# Designing a minibinder for a halobacterial AbrB/MazE/SpoVT family protein

The surface that the binder covers combines strands, loops and a short helix, with nonpolar side chains lying among charged ones. It belongs to an AbrB/MazE/SpoVT family DNA-binding domain-containing protein from Halobacteria. All structures and binding effects described here are computed rather than measured.

Target sequence: MSEDAGVVTISKNGSVTIPAEVREVLSVKDQEALLRLPHVEVAERSDGGSSDRVESAGIVKMSEEGVVVIPVEVRTLLGIKGEKTYIRLKNISVGKKLSGGDGSE

Starting binder, 81 residues: SAEEEFRRALREVLEKEDPELADAADELYDMGNKFIAIKAANEQYQGLSPEEKKDFLELLREFIRPEIEAYIKRKKEEEQQ

Backbone model:
């Protein structure tokens, strides 16, 4: 199961919050997880235009608060290192939930 | 070093499946920008617990395998010229 997050803000240090709606659909609300981020795209506008600046971020860890850090190598290759700007995330999927074995009964 | 630990761990996981995948992944790692997700994985790996590292490597192997296989195919085609 995969989900698109649409346009999100990336901080100067590469932090991105996965939208709460996306985390709910993926069943990782309030949950650490390893995510697959196959599509990170520079988004210059919110109007849905395509960009040629796309990279795969690979596997990343998401905090319980929904925060991931896009790897610095990926941000450098995309030309957004050190910038607060917009990116688009597509086809996000959960690789593994990381809660320490505390499954619901 | 931390990078050497990651590369060794990734090599071990790939080598058990197919030594050719392990060799190709090392080559792609050294190439850097050709498939940056392999190189980018090093820092993510270092921030994980031992159990999380195991899960991470399994997921990474599945994630990168198609690109590794494409690279191997291109190399073999070049050898036929």
């Amino acid at each position: 199961m995969s989900e698109d997050a649409g346009v999100v803000t990336i901080s100067k240090n590469g932090s991105v919050t996965i939208p709460a709606e996306v985390r709910e659909v993926l069943s990782v609300k309030d949950q650490e997880a390893l995510l697959r981020l196959p599509h990170v795209e520079v988004a210059e506008r919110s109007d849905g235009g395509s960009s040629d600046r796309v990279e795969s971020a690979g596997i990343v860890k998401m905090s319980e608060e929904g925060v991931v850090v896009i790897p610095v190598e990926v941000r450098t290759l995309l030309g957004i290192k050190g910038e607060k700007t917009y990116i688009r995330l597509k086809n996000i999927s959960v690789g593994k939930k990381l809660s320490g074995g505390d499954g619901s009964e | 070093s931390a990078e050497e630990e990651f590369r060794r761990a990734l090599r071990e996981v790939l080598e058990k499946e197919d030594p050719e995948l392990a060799d190709a992944a090392d080559e792609l790692y050294d190439m850097g920008n050709k498939f940056i997700a392999i190189k980018a994985a090093n820092e993510q790996y270092q921030g994980l617990s031992p159990e999380e590292k195991k899960d991470f490597l399994e997921l990474l192997r599945e994630f990168i395998r198609p690109e590794i296989e494409a690279y191997i195919k291109r190399k073999k085609e070049e050898e036929q010229q």

Edits always refer to the binder. Each mutant is made from, and compared with, the template, meaning the best design so far.

1. What does E43D/F63Y, in helices 3 and 4, do? Result: It is predicted to weaken binding. Y63 keeps most of the ring's packing, on target R36, P38, G58 and I59, and hydrogen-bonds to S56. The shorter D43 still sits near the like charge of target E73. The contacts offer no clear cause for the loss.

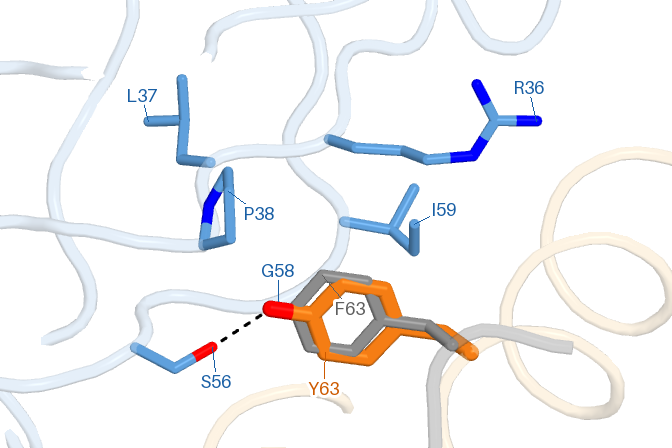
F63Y beside target R36, P38, S56 and I59, with the old side chain gray, the new one orange and target residues blue. Only one of the repeated predictions is pictured each time, with dashes for its possible hydrogen bonds; the text goes by what most predictions agree on, which may be fewer bonds.

2. How does N33E/I36P/A37V, around the start of helix 3, fare? Result: It is computed to be favorable and becomes the template. E33 only grazes target L77, while P36 keeps packing there but leaves E73. V37 settles on target S56, and binder E43 gains a hydrogen bond to the target's V72 backbone. Proline often suits a helix's first turn, which may help.

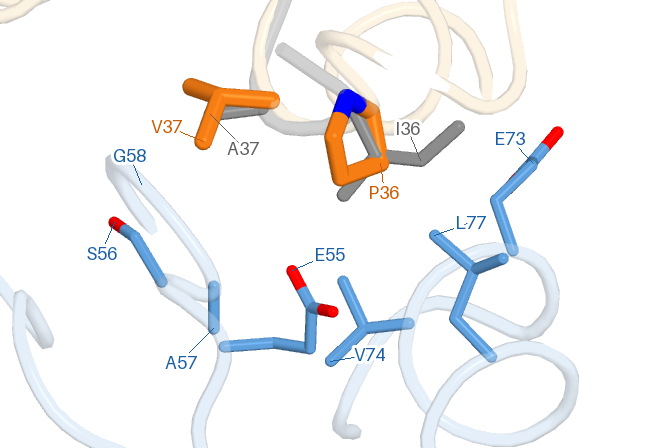
I36P and A37V with target S56, E73 and L77.

3. What follows from E33V/E43V/D55E? Result: The complex is predicted to be destabilized. V43 cannot hydrogen-bond to the target's V72 backbone, and binder E55 loses the salt bridge that aspartate made with target K96. Binder Q44 also loses a backbone bond to target K61. These polar losses plausibly add up, with V33 still scarcely reaching the target.

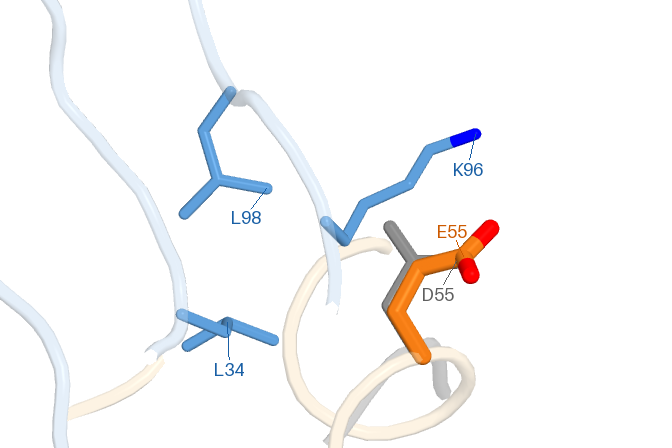
D55E with target L34, K96 and L98.

4. What is the effect of K39L/Q44R/E52I? Result: It is computed to be unfavorable. R44 rests on target P71, giving up glutamine's packing on V60 and its bonds to the K61 and V69 backbones. I52 packs on target L34 and L98 but forfeits the K61 salt bridge. L39 gains contact with target E73, apparently too little to compensate.

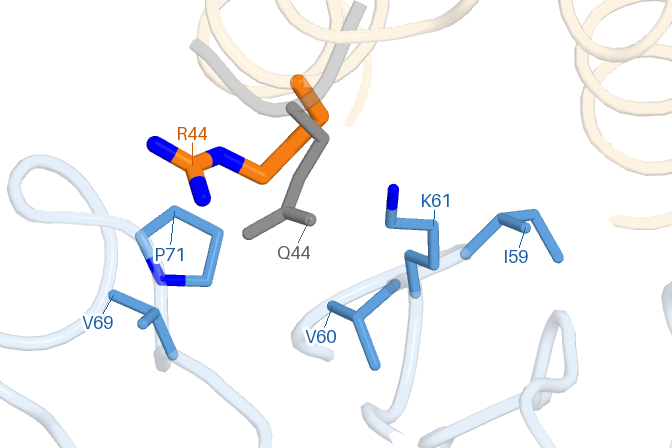
Q44R with target V60, K61, V69 and P71.

5. How does K39L/F63T compare with the template? Result: Predicted binding weakens. L39 again packs on target E73. Where phenylalanine lay across target R36, P38, S56, G58 and I59, the small T63 only brushes I59, and binder L60 loses its contact too. Leaving this broad patch uncovered is the likely cost.

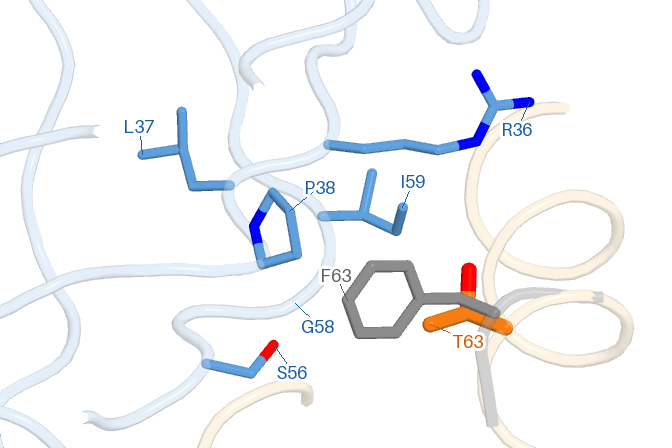
F63T with target R36, P38, S56, G58 and I59.

6. What happens with P36N/D55W/L59I? Result: Predicted binding is essentially unchanged, so the template stays. N36 loses target L77, and W55 packs on target K96 without the salt bridge. The binder's new I59 adds target R36 and K96 to leucine's partners, L34, I59 and G95. Gains and losses may cancel.

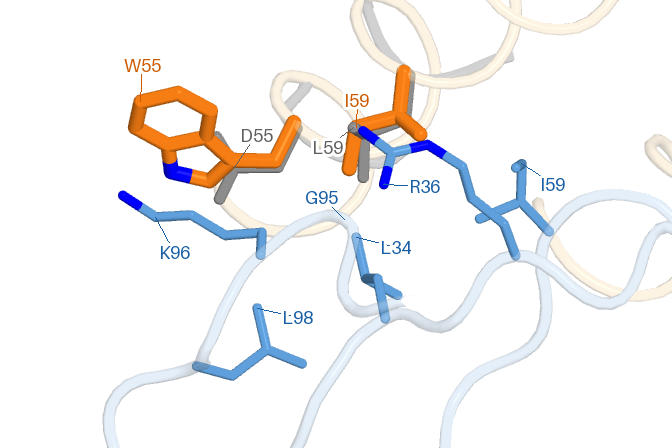
L59I and D55W with target L34, R36, I59, G95 and K96.

7. What does L48N/E52D, in a loop and the following helix 4, do? Result: It is predicted to destabilize the complex. N48 gives up leucine's packing on target K61. The shorter D52 loses its salt bridge to that lysine yet stays near the negative target E32. A new backbone bond from binder G47 to K61 seems insufficient compensation.

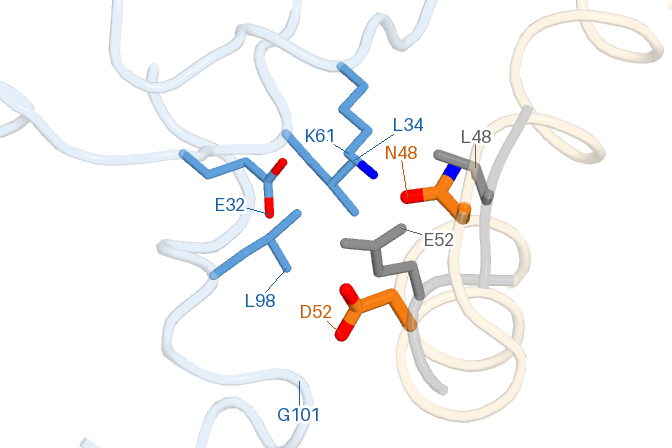
E52D and L48N with target E32, K61 and L98.

8. How does E43K/L60V fare? Result: The pair is computed to be unfavorable. Lysine removes the like-charge pairing with target E73, but it hardly reaches that residue and loses the V72 backbone bond. V60 still packs on target I59. The hydrogen bond may matter more than the repulsion, though the smaller valine could contribute.

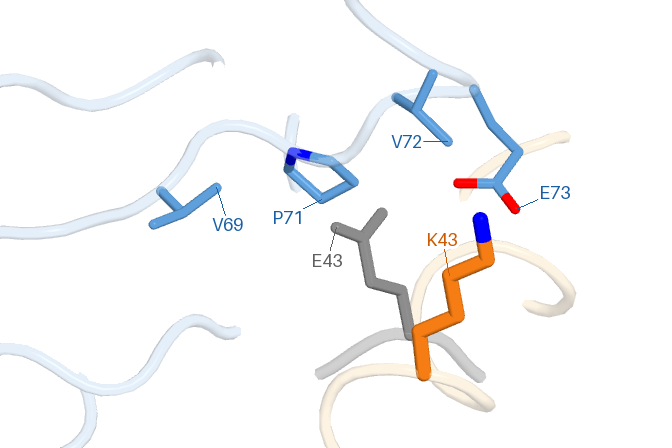
E43K with target P71, V72 and E73.

9. What follows from A40G/Q44I/D55L? Result: Binding is predicted to strengthen, and this mutant is the new template. I44 trades glutamine's hydrogen bonds for nonpolar packing across target V60 and P71. L55 lies on target K96 without a salt bridge. G40 has little contact itself but may let helix 3 sit closer, since binder P36 gains target E73 and V74, and K39 gains E73.

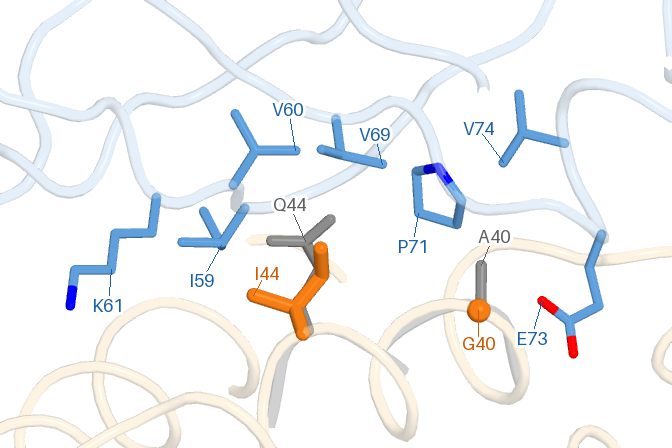
Q44I and A40G with target V60, P71 and E73.

10. What is the effect of P36F/E43Q/F56L? Result: It is predicted to destabilize the complex strongly. F36 keeps proline's partners, and L56 adds target L34 to I59. Q43, however, loses the target's V72 backbone and all steady contact. Binder I44 also leaves target P71, and the salt bridge from binder E52 breaks, suggesting a shifted fit.

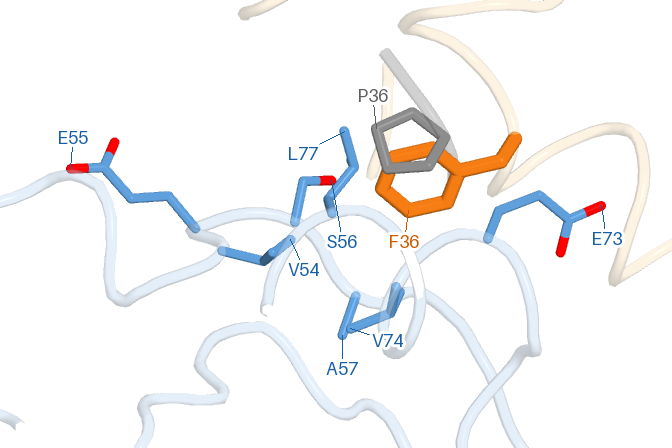
P36F with target E73, V74 and L77.

11. How does E33K/I44L/F63L compare? Result: It is computed to be highly unfavorable. K33 remains peripheral, and L44 keeps target V60 and P71. L63 retains target G58 and I59 but loses R36, P38 and S56. This is the clearest change and suggests that the patch needs a broad ring as well as nonpolar character.

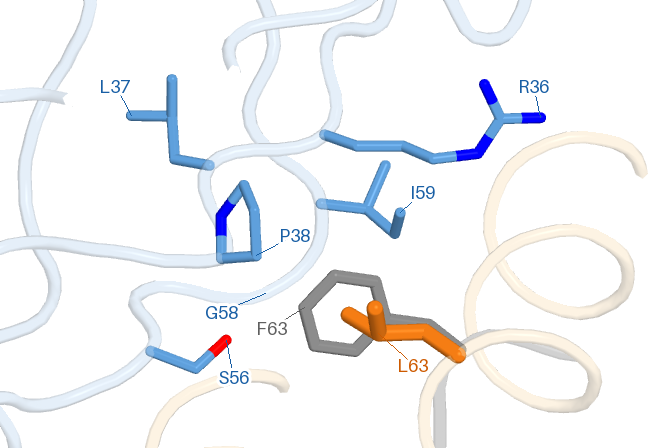
F63L with target R36, P38, S56, G58 and I59.

12. What happens with K39G/I44A/F63E? Result: Predicted binding weakens sharply. G39 nearly loses target E73, A44 no longer reaches V60 or P71, and E63 keeps only target I59. With packing stripped from both helices, no single edit can be blamed.

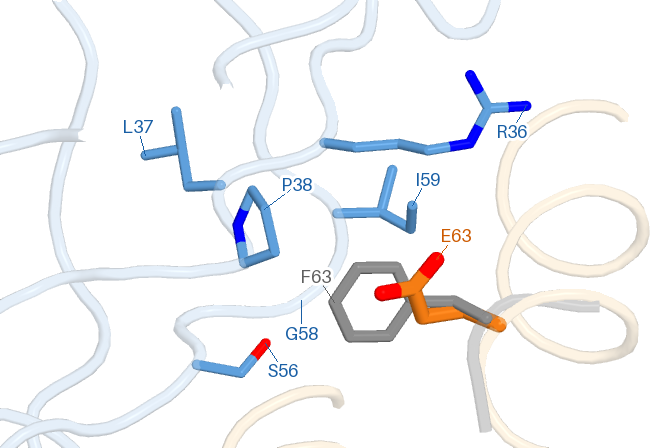
F63E with target R36, P38, S56, G58 and I59.

13. What does G32P/L60F, in a loop and helix 4, do? Result: It is predicted to stabilize the complex and is carried forward as the template. P32 lightly touches target E73 and L77, where glycine had no steady contact. F60 packs on target I59 as leucine did, and binder V37 moves from target S56 to A57. A stiffer loop or a larger surface against I59 could explain the gain.

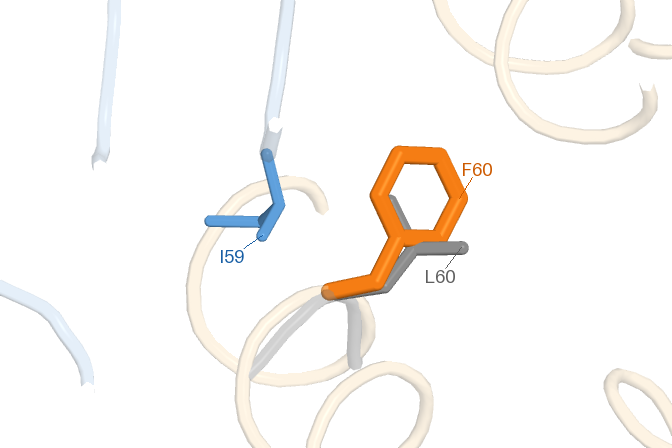
L60F with target I59.

14. How does E33D/P36K/E43P fare? Result: The computed effect is very unfavorable. D33 loses its faint contact. K36 keeps target E73 and L77 but drops E55 and V74. P43 loses the bond to the target's V72 backbone, and a proline this far into helix 3 may distort it.

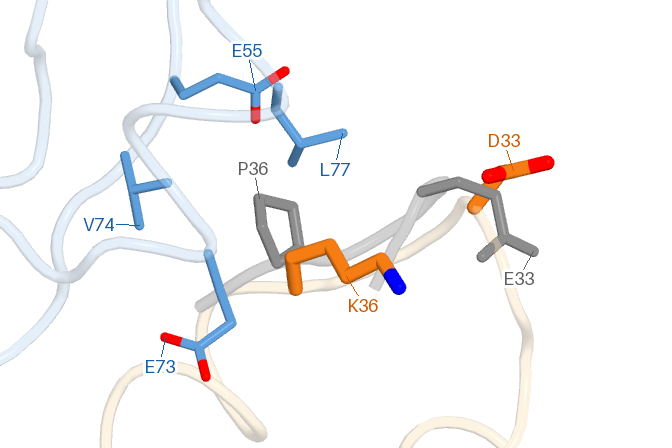
P36K and E33D with target E55, E73, V74 and L77.

15. What follows from K39Q/L59Y? Result: It is predicted to weaken binding greatly. The mutant cannot be placed reliably on the target, so its contacts are unknown. In the template, K39 packs on target E73, and L59 sits against target L34, I59 and G95. That site tolerates isoleucine in mutant 6, but tyrosine may be too bulky.

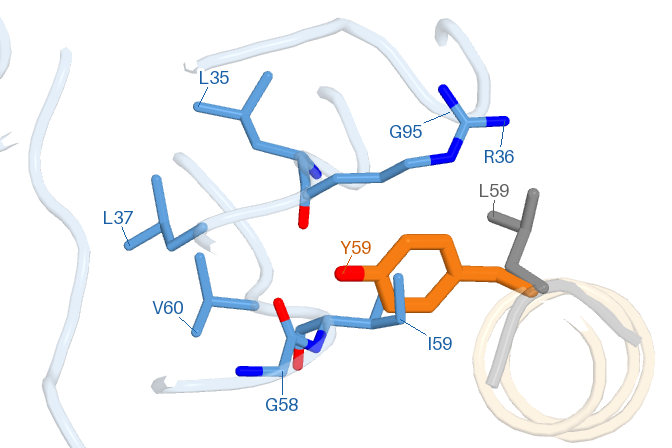
L59Y laid onto the template's pose, with target R36, I59 and G95.

16. What is the effect of K39H/I44V? Result: The complex is predicted to be destabilized. H39 still packs on target E73, though it probably lacks lysine's full positive charge. V44, one carbon smaller than isoleucine, holds target V60 but loses P71. Reaching both may be useful, though mutant 11 shows it is no guarantee.

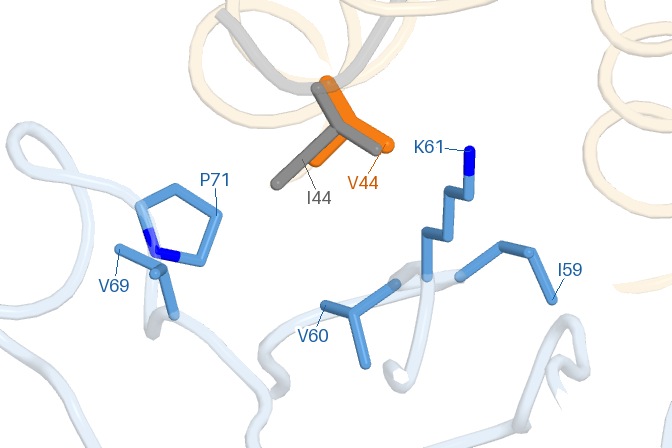
I44V with target V60 and P71.

17. How does A2G/V37D/E69R compare? Result: It is computed to be about neutral, and the template is kept. Binder positions 2 and 69 have no steady target contact before or after. D37 keeps target A57 and adds packing and a hydrogen bond with S56, perhaps just offsetting the cost of putting a charge there.

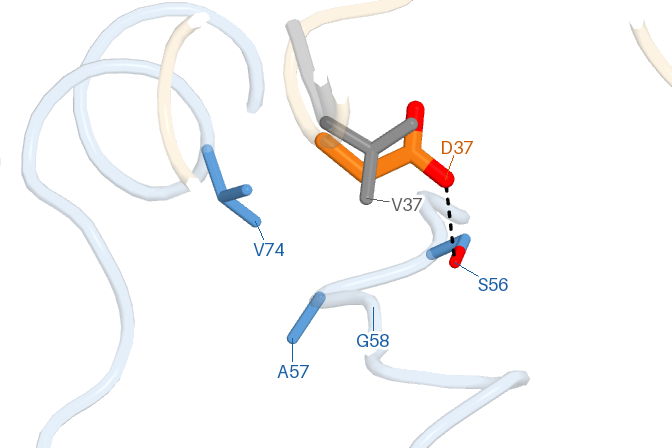
V37D with target S56 and A57.

18. What happens with P32G/K39G/A41Y? Result: A large destabilization is predicted. Y41, replacing an alanine with no steady contact, packs on target A57 and P71 and bonds to the A57 backbone. But G32 loses its light contacts, G39 nearly leaves target E73, and binder P36 loses target E55, E73 and V74. Tyrosine may displace helix 3, or the glycines may loosen it.

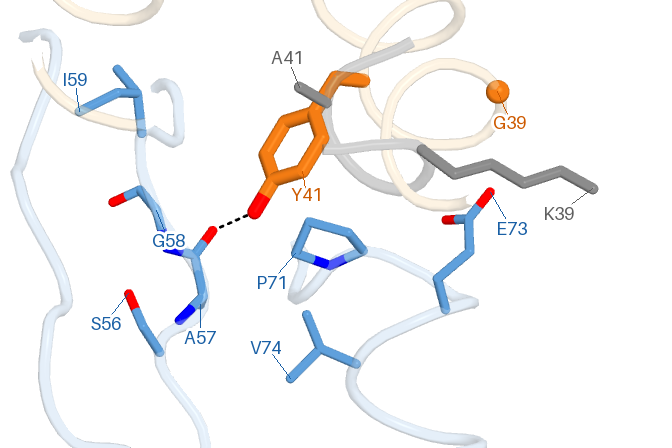
A41Y and K39G with target A57, P71 and E73.

The best design overall is mutant 13, which carries G32P/N33E/I36P/A37V/A40G/Q44I/D55L/L60F. It is predicted to bind far more strongly than the start, and its interface is modelled with confidence.

Final binder: SAEEEFRRALREVLEKEDPELADAADELYDMPEKFPVIKGANEIYQGLSPEEKKLFLELFREFIRPEIEAYIKRKKEEEQQ

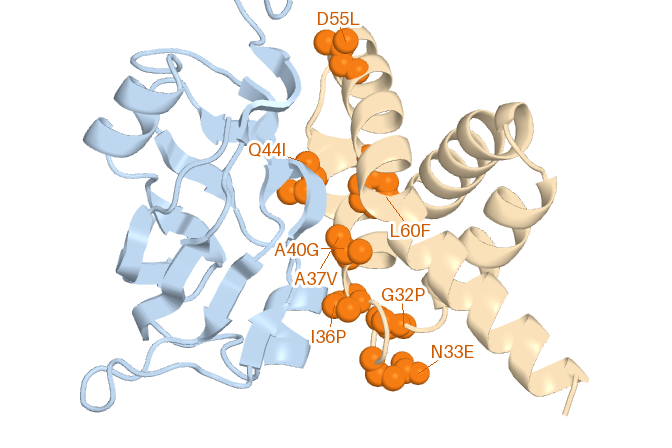
The final complex, with the target pale blue, the binder pale orange and side chains that differ from the start as orange spheres.

What does this target want from a binder? Every mutant combines edits, so individual preferences are inferences. On helix 4, the predictions favor nonpolar cover for target I59 from binder F56, L59, F60 and F63, with the F63 ring spanning target R36, P38, S56 and G58. Binder L55 suits target K96, while L48 and E52 supply packing and a salt bridge at target K61.

Along helix 3 and its preceding loop, they favor prolines at 32 and 36 near target L77, K39 against target E73, a small residue at 40, and I44 across target V60 and P71. They also favor E43 for its bond to the target's V72 backbone, despite the nearby negative charge. Position 37 appears to accept valine or aspartate.

The predictions argue against replacing binder K39, E43, E52 or F63, shrinking I44, or putting tyrosine at 41 or 59. New contacts offer little when they come at the cost of established ones.